User: How does a nanobody grip a surface where acidic side chains lie right beside greasy ones? The target is the bacterial transcription elongation factor GreAB, possibly just one domain of it.

Target sequence: MSTMTSNRTIYITKADMTRLRSLIESMKSSREDLKTLRAELDQAQVVTAEELPEDVISMNSKASLRDLETDELMVYTLVFPAKANIDEGMISVLAPIGTAMLGRKVGDEFAWQIPAGTVRLKVENVLYQPEAAGHFNL

Starting nanobody: QVKLEESGGGLVQAGGSLRLSCAASGRTSNIHLTGWFRQTPGKERELVAAITSFKGITHYADSVKGRFTISRDNAKSTVYLQMNSLKPEDTAVYYCAALDLIRMEYYWGPGTQVTVSS

Computed backbone of the complex, before any changes:
């Protein structure tokens, strides 16, 4: 696995941070796949739900991503692992693409190096953000 | 999970042709691209060709451009590699691979031997 980031600090609400830290603590601390998520959380700017910009992908947000090489559009909902359902586009925050989405805003790009070249994705739109909709019990 | 099964390998004379097939079964909805890699003993696997799942955009290694063609039959969930003008240096085990965009990992087939005799 590899991931690429912008140099931008991500935004995460206090509520999401608490739940994400609890999730990570419930798992083996030595898991290599959690290193990226931990690093993102350690660097994140923690905000209240009211402070969170509407164009930021929070937990339970639905966002569209554009593949910049193929022009494909994908729509994913970022969820905690218990609600993951790949066939319905519900992507665990623990999956590499989910970790990359967390806290990013419209216009942010990420890339991965793979044997067939580079996968480049851009956040095109945030279609649903719980905080913006007043939905705090998710 | 996705399972991949290659077929169509074998022995062929230099200048000849083979068509490899890679049939996918299982959960294929999150596959971003499917490709062919090849490996000779003592070397790392190298990409030969790839095709994206949605728009069918293709990529080829320089060593095979103009000789190999990758294509896809969505109705059969199968990706093909047409190999023309084969050379002895094309001799390798050819692996089908499918990229899971969500996990950013490849699923691999067991491989099929292609041997090009001079």

Reply: It has to cover the hydrophobic surface without stranding carboxylates away from water or a polar partner. All structures and binding outcomes here are computer predictions, not measurements. Numbering runs sequentially along each chain, with no antibody scheme.

At the start, the binder's CDR1 reaches target D67, E72, I86 and D87, while CDR2 meets T70 through E72. CDR3 covers hydrophobic target residues, including M74, I91, I97 and I114, and the framework lies against target P115 and A116.

User: Taking this as the parent sequence, what does F to Y at position 54 of the binder do?

Reply: Predicted binding is essentially unchanged, so the parent stays. In CDR2, F54 rests against target E72, whereas tyrosine finds no lasting partner. Binder S29 also loses its hydrogen bond to target D87, suggesting that neither contact is decisive.

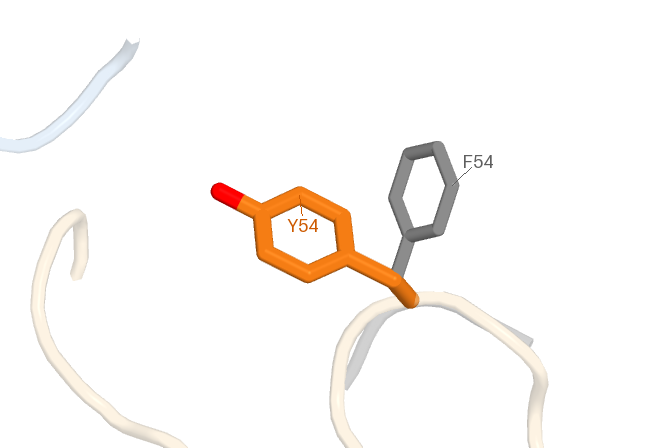
F to Y at position 54, with the old binder overlaid on the new pose, the old side chain gray, the new one orange, and no target residue (otherwise blue) near enough to draw. Each close-up shows one of several predicted models, with close polar atoms joined by dashes; only those that persist from model to model count as bonds in the text.

User: What about L to N at position 101 with Y to F at position 106?

Reply: This variant is less likely to bind, by the model. In the parent's CDR3, L101 touches target M74 and Y106 touches target P115. The variant has no reliable pose, so the cost could lie in the new polar amide or the missing hydroxyl.

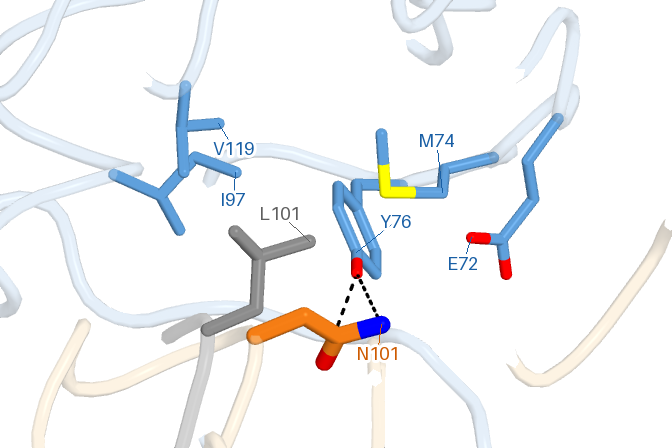
L to N at position 101, near target M74, Y76 and I97.

User: And N to I at position 30, S to T at position 53 and I to T at position 102?

Reply: Together they are predicted to impair binding. Binder N30 contacts target I86, and S53 grazes target E72. Binder I102 nestles among target I86, I91 and I97, making a backbone hydrogen bond with I97. Threonine's hydroxyl may suit that greasy spot poorly, but no dependable pose confirms this.

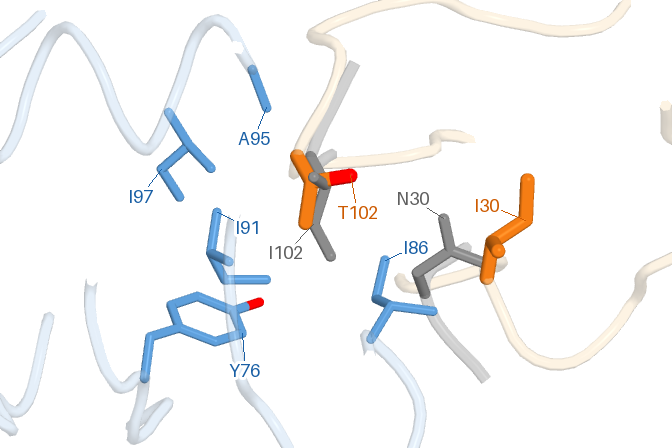
I to T at position 102 and N to I at position 30, near target I86, I91 and I97.

User: How do L to E at position 33 and I to V at position 102 fare?

Reply: They are expected to enhance affinity greatly, and this variant becomes the parent. Valine, one carbon smaller, gives up target I86 but keeps I91, I97 and the backbone bond. In CDR1, E33 only skims the target, as leucine does. Binder L47 and H59 gain contacts with target P115 and A116, respectively, while CDR1 loses some. The nanobody may sit better, though neither mutation can take sole credit.

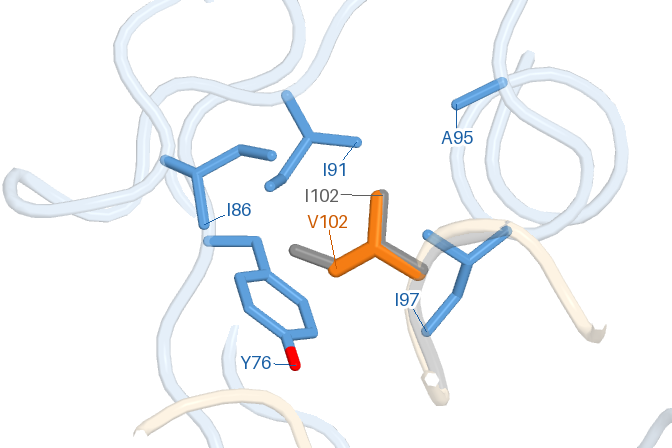
I to V at position 102, near target I86, I91 and I97.

User: What if F to Y at position 54 comes with H to G at position 59?

Reply: The pair is computed to be strongly unfavorable. Binder Y54 spreads across target T70, D71 and E72, but glycine gives up the contact between H59 and target A116. Since tyrosine is neutral in the earlier parent, suspicion falls on glycine, which may also loosen CDR2.

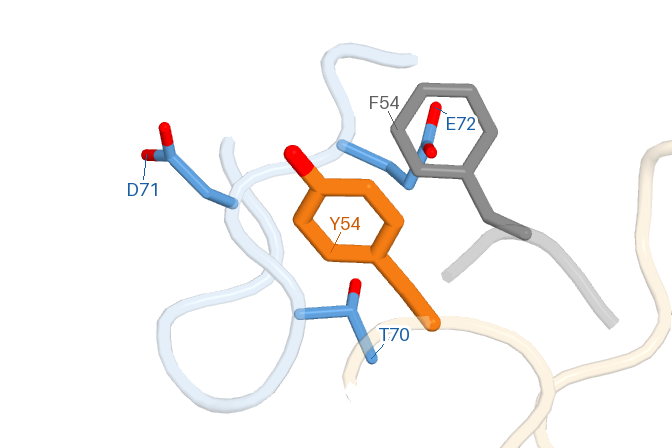
F to Y at position 54, beside target T70, D71 and E72.

User: And R to K at position 27 with N to M at position 30?

Reply: By the model, this variant is far less likely to bind. In CDR1, lysine keeps the salt bridge to target D87 without arginine's additional packing, and methionine makes fuller contact with target I86. Across the interface, binder L47 and H59 slip off target P115 and A116, which may matter more.

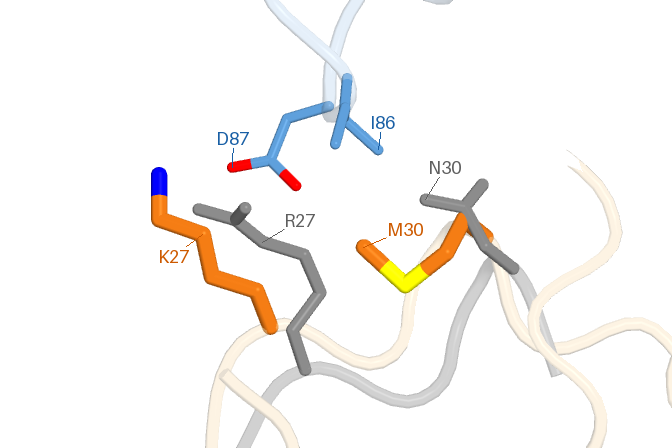
R to K at position 27 and N to M at position 30, beside target I86 and D87.

User: What does S to R at position 29 do?

Reply: It is predicted to improve binding and is carried forward. Serine hardly reaches target D87, whereas the longer arginine hydrogen-bonds to its backbone. Binder N30 also picks up target Y76, and H32 picks up target E69, so the mutation may steady CDR1 as a whole.

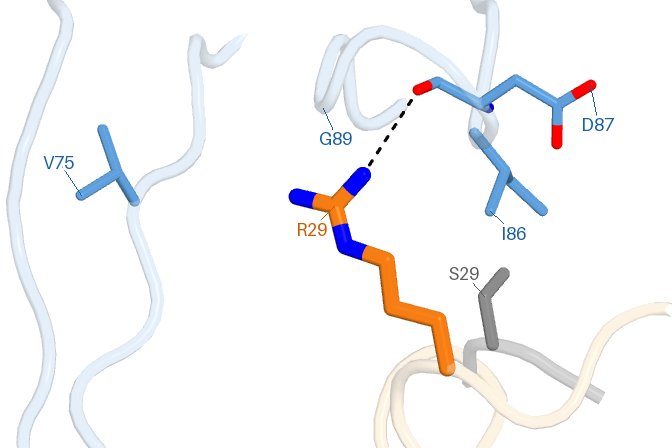
S to R at position 29, near target I86, D87 and G89.

User: How about A to W at position 50, K to L at position 55 and V to I at position 102?

Reply: Expected affinity falls sharply, with no trustworthy pose. In the parent's CDR2, A50 brushes target A116 and K55 rests on target T70. Isoleucine fits position 102 in the starting design, so tryptophan's bulk or the loss of lysine's charge near target acids seems the likelier cause.

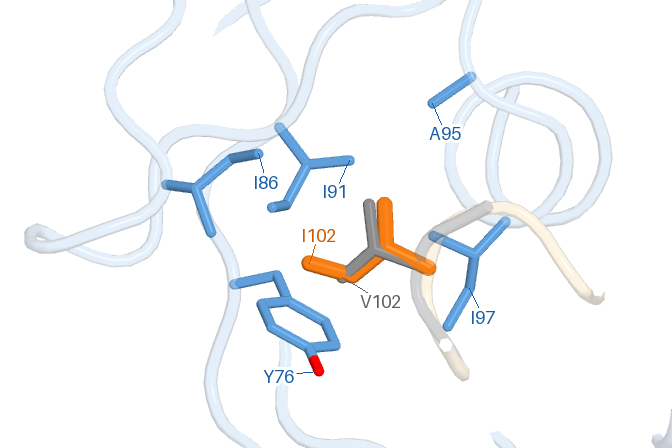
V to I at position 102, near target I86, I91 and I97.

User: What happens with H to R at position 32?

Reply: The mutation is computed to be unfavorable. Histidine hydrogen-bonds to target D67 and E69, while arginine forms salt bridges with D67 and E72. Meanwhile, binder N30 loses target Y76 and F37 loses target P115, although E33 gains contacts. The new charge pairs apparently do not repay the rearrangement.

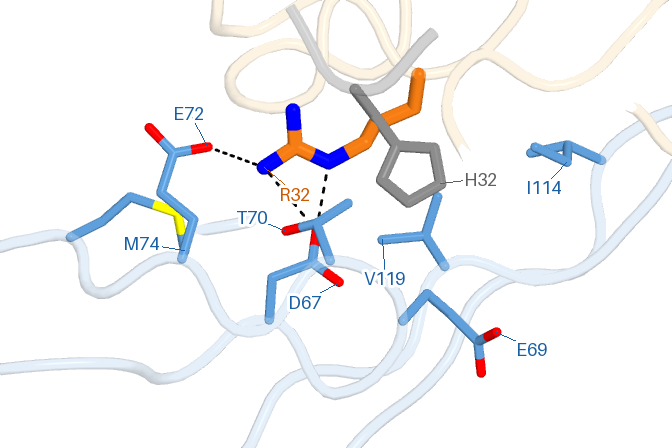
H to R at position 32, among target D67, E69, E72 and V119.

User: And R to Y at position 27?

Reply: The model finds binding about as likely as before, and the parent stays. Tyrosine only grazes target I86 and D87, so arginine's salt bridge to D87 appears dispensable here.

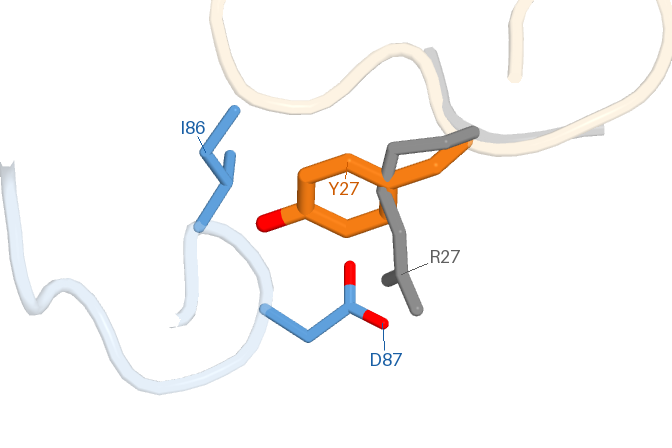
R to Y at position 27, beside target I86 and D87.

User: What about R to H at position 27, F to P at position 54 and L to F at position 101?

Reply: This combination is expected to reduce affinity. Histidine hydrogen-bonds to target D87, proline mostly withdraws from target E72, and phenylalanine reaches beyond target M74 to V119 and L121. The pose shifts and binder H32 loses its bonds to target D67 and E69, perhaps displaced by the larger ring.

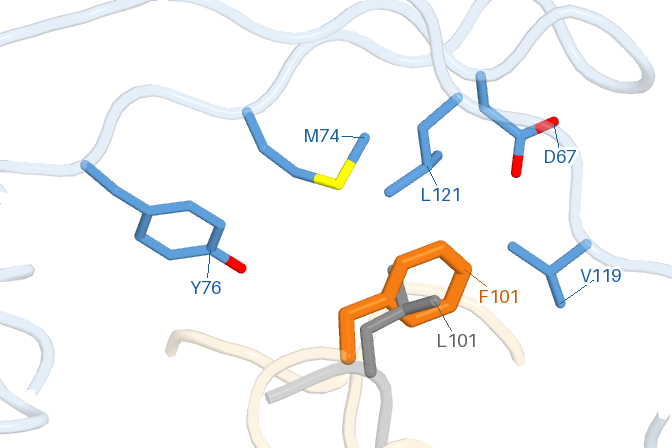
L to F at position 101, near target M74, V119 and L121.

User: And N to K at position 30, T to S at position 52 and L to M at position 99?

Reply: These are predicted to impair binding severely. In the parent, N30 hydrogen-bonds to target Y76, T52 lightly meets target T70, and L99 in CDR3 lies against target I114. Without a credible pose for the variant, the cause remains open.

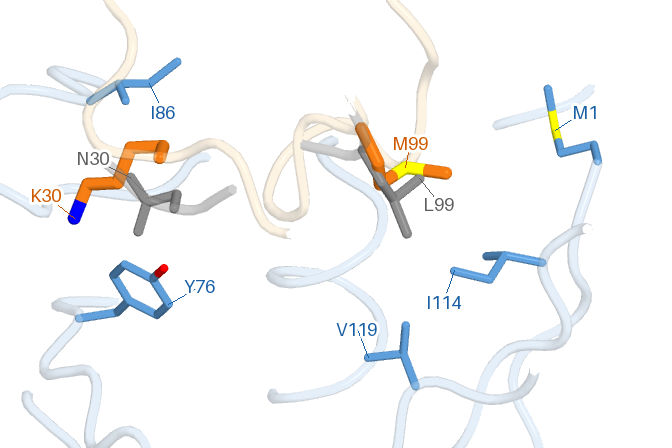
N to K at position 30 and L to M at position 99, near target Y76, I86 and I114.

User: How do N to R at position 30, A to K at position 50 and T to M at position 52 compare?

Reply: They are computed to be roughly neutral and are not kept. Binder R30 trades target Y76 for I86 and a salt bridge with D87, K50 pairs with target E69, and M52 settles against target T70. However, binder H32 loses target E69 and V119, so gains and losses may cancel.

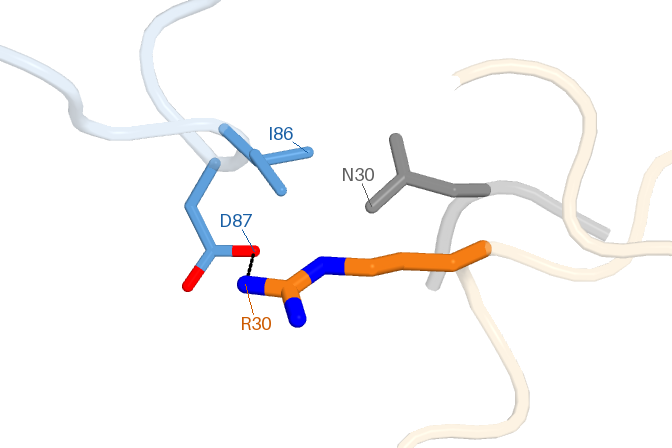
N to R at position 30, beside target I86 and D87, with the old binder overlaid on the new pose.

User: What of F to G at position 54 with L to G at position 101?

Reply: Binding becomes less likely, by the model. The binder largely lets go of target E72 and M74, and H32 loses its hydrogen bond to target E69. The glycines probably leave gaps and make both loops floppier.

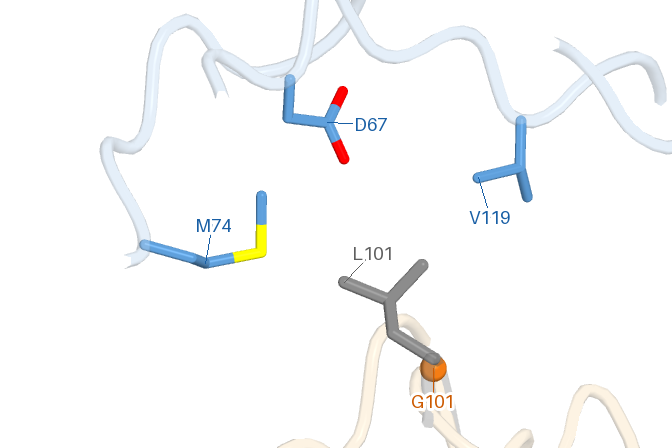
L to G at position 101, near target D67, M74 and V119.

User: And R to Y at position 27 with Y to V at position 106?

Reply: A large reduction in affinity is expected. Binder Y27 gives up the salt bridge to target D87. Valine still touches target P115 and adds I114, but the pose shifts, breaking CDR1 hydrogen bonds to target Y76 and E69. Because Y27 alone is neutral, losing the ring at position 106 is the likelier problem.

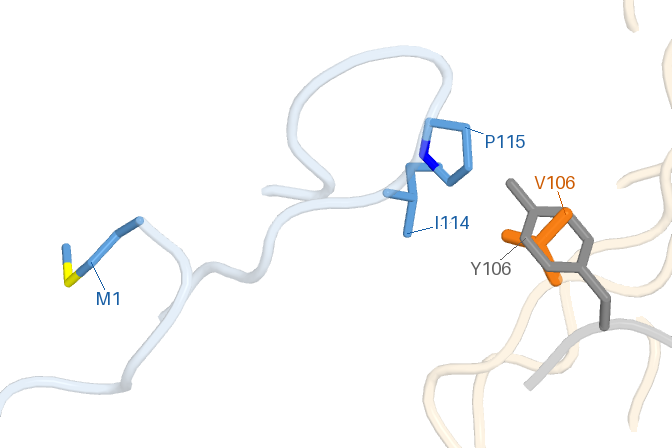
Y to V at position 106, beside target M1, I114 and P115.

User: What about H to R at position 32, G to D at position 56 and R to E at position 103?

Reply: This variant is more likely to bind, by the model, and becomes the parent. Binder R32 now bridges target D67 and E69, while CDR2 gains contacts with target E69 and T70. Binder D56 has no stable partner, and E103 only skims target A95 and P96. Since R32 alone is unfavorable, one or both acidic mutations appear to matter, though their contacts do not explain why.

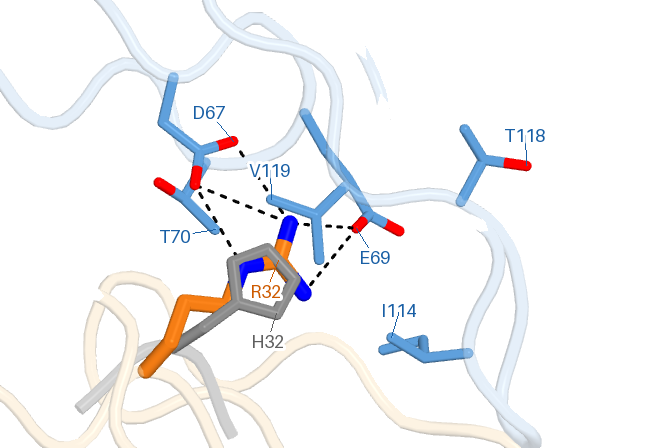
H to R at position 32, among target D67, E69 and V119.

User: How does F to K at position 54 with L to I at position 101 fare?

Reply: Little change in affinity is expected, so the parent stands. Lysine keeps target E72 but leaves T70 and D71. Isoleucine swaps leucine's firm contact with target M74 and I97 for light touches around that patch. Both positions seem to allow some variation.

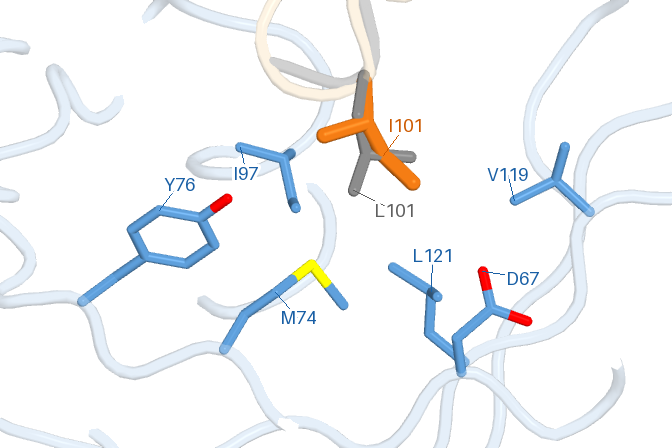
L to I at position 101, near target M74, Y76, I97 and V119.

User: And R to K at position 32 with L to I at position 99?

Reply: The pair is computed to be highly unfavorable. Lysine pairs with target D67 but loses E69 and V119, plausibly because its compact amine cannot span what arginine's broad guanidinium does. Isoleucine keeps target I114 but loses M1, and binder R29 releases the backbone of target D87. Either mutation could be responsible.

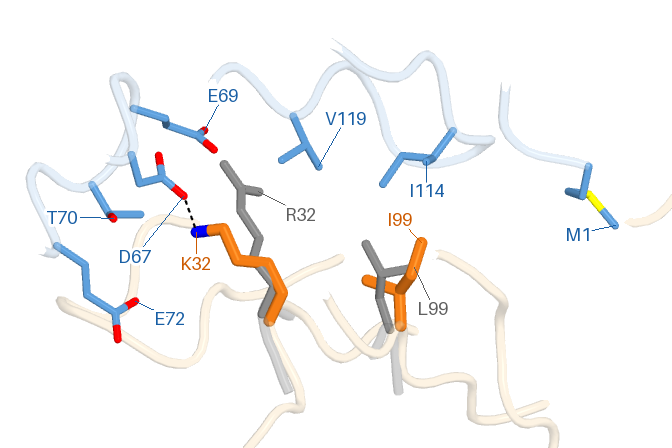
R to K at position 32 and L to I at position 99, near target M1, D67, E69 and I114.

User: Which design comes out best, and what does this target want?

Reply: The best carries R29, R32, E33, D56, V102 and E103. It has a confidently modelled interface and is far more likely to bind than the starting nanobody, by the model.

Final sequence: QVKLEESGGGLVQAGGSLRLSCAASGRTRNIRETGWFRQTPGKERELVAAITSFKDITHYADSVKGRFTISRDNAKSTVYLQMNSLKPEDTAVYYCAALDLVEMEYYWGPGTQVTVSS

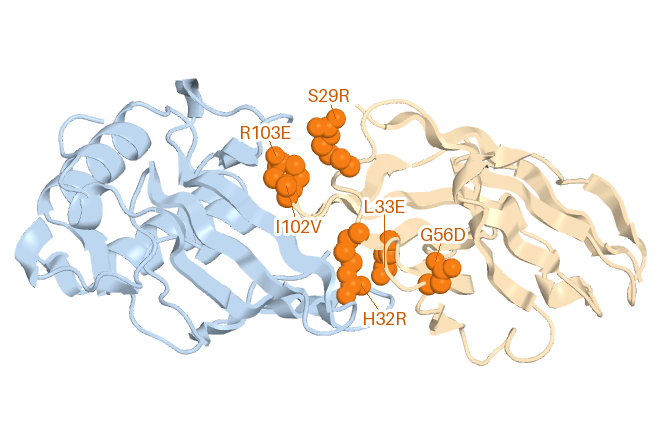
The whole final complex, with the target pale blue, the binder pale orange and side chains that differ from the start as orange spheres.

The predictions favor a hydrophobic CDR3 flanked by well-placed polar contacts. In the binder, that means valine at position 102 against target I91 and I97 with its backbone bond intact, leucine at 99 against I114, leucine or isoleucine at 101 near M74, and tyrosine at 106 over P115. Binder F37, L47 and H59 extend that cover across target P115 and A116.

In CDR1, they favor arginine at 29 reaching the backbone of target D87. Arginine at 32, spanning target D67 and E69, is favored only in the variant that also has D56 and E103. Positions 27 and 54 are more forgiving.

The predictions discourage glycine at 59 or 101, polar side chains at 101 or 102, bulk at 50, lysine at 32 and valine at 106, although all these hints come from combined mutations. They also warn against adding a salt bridge at the expense of neighboring contacts.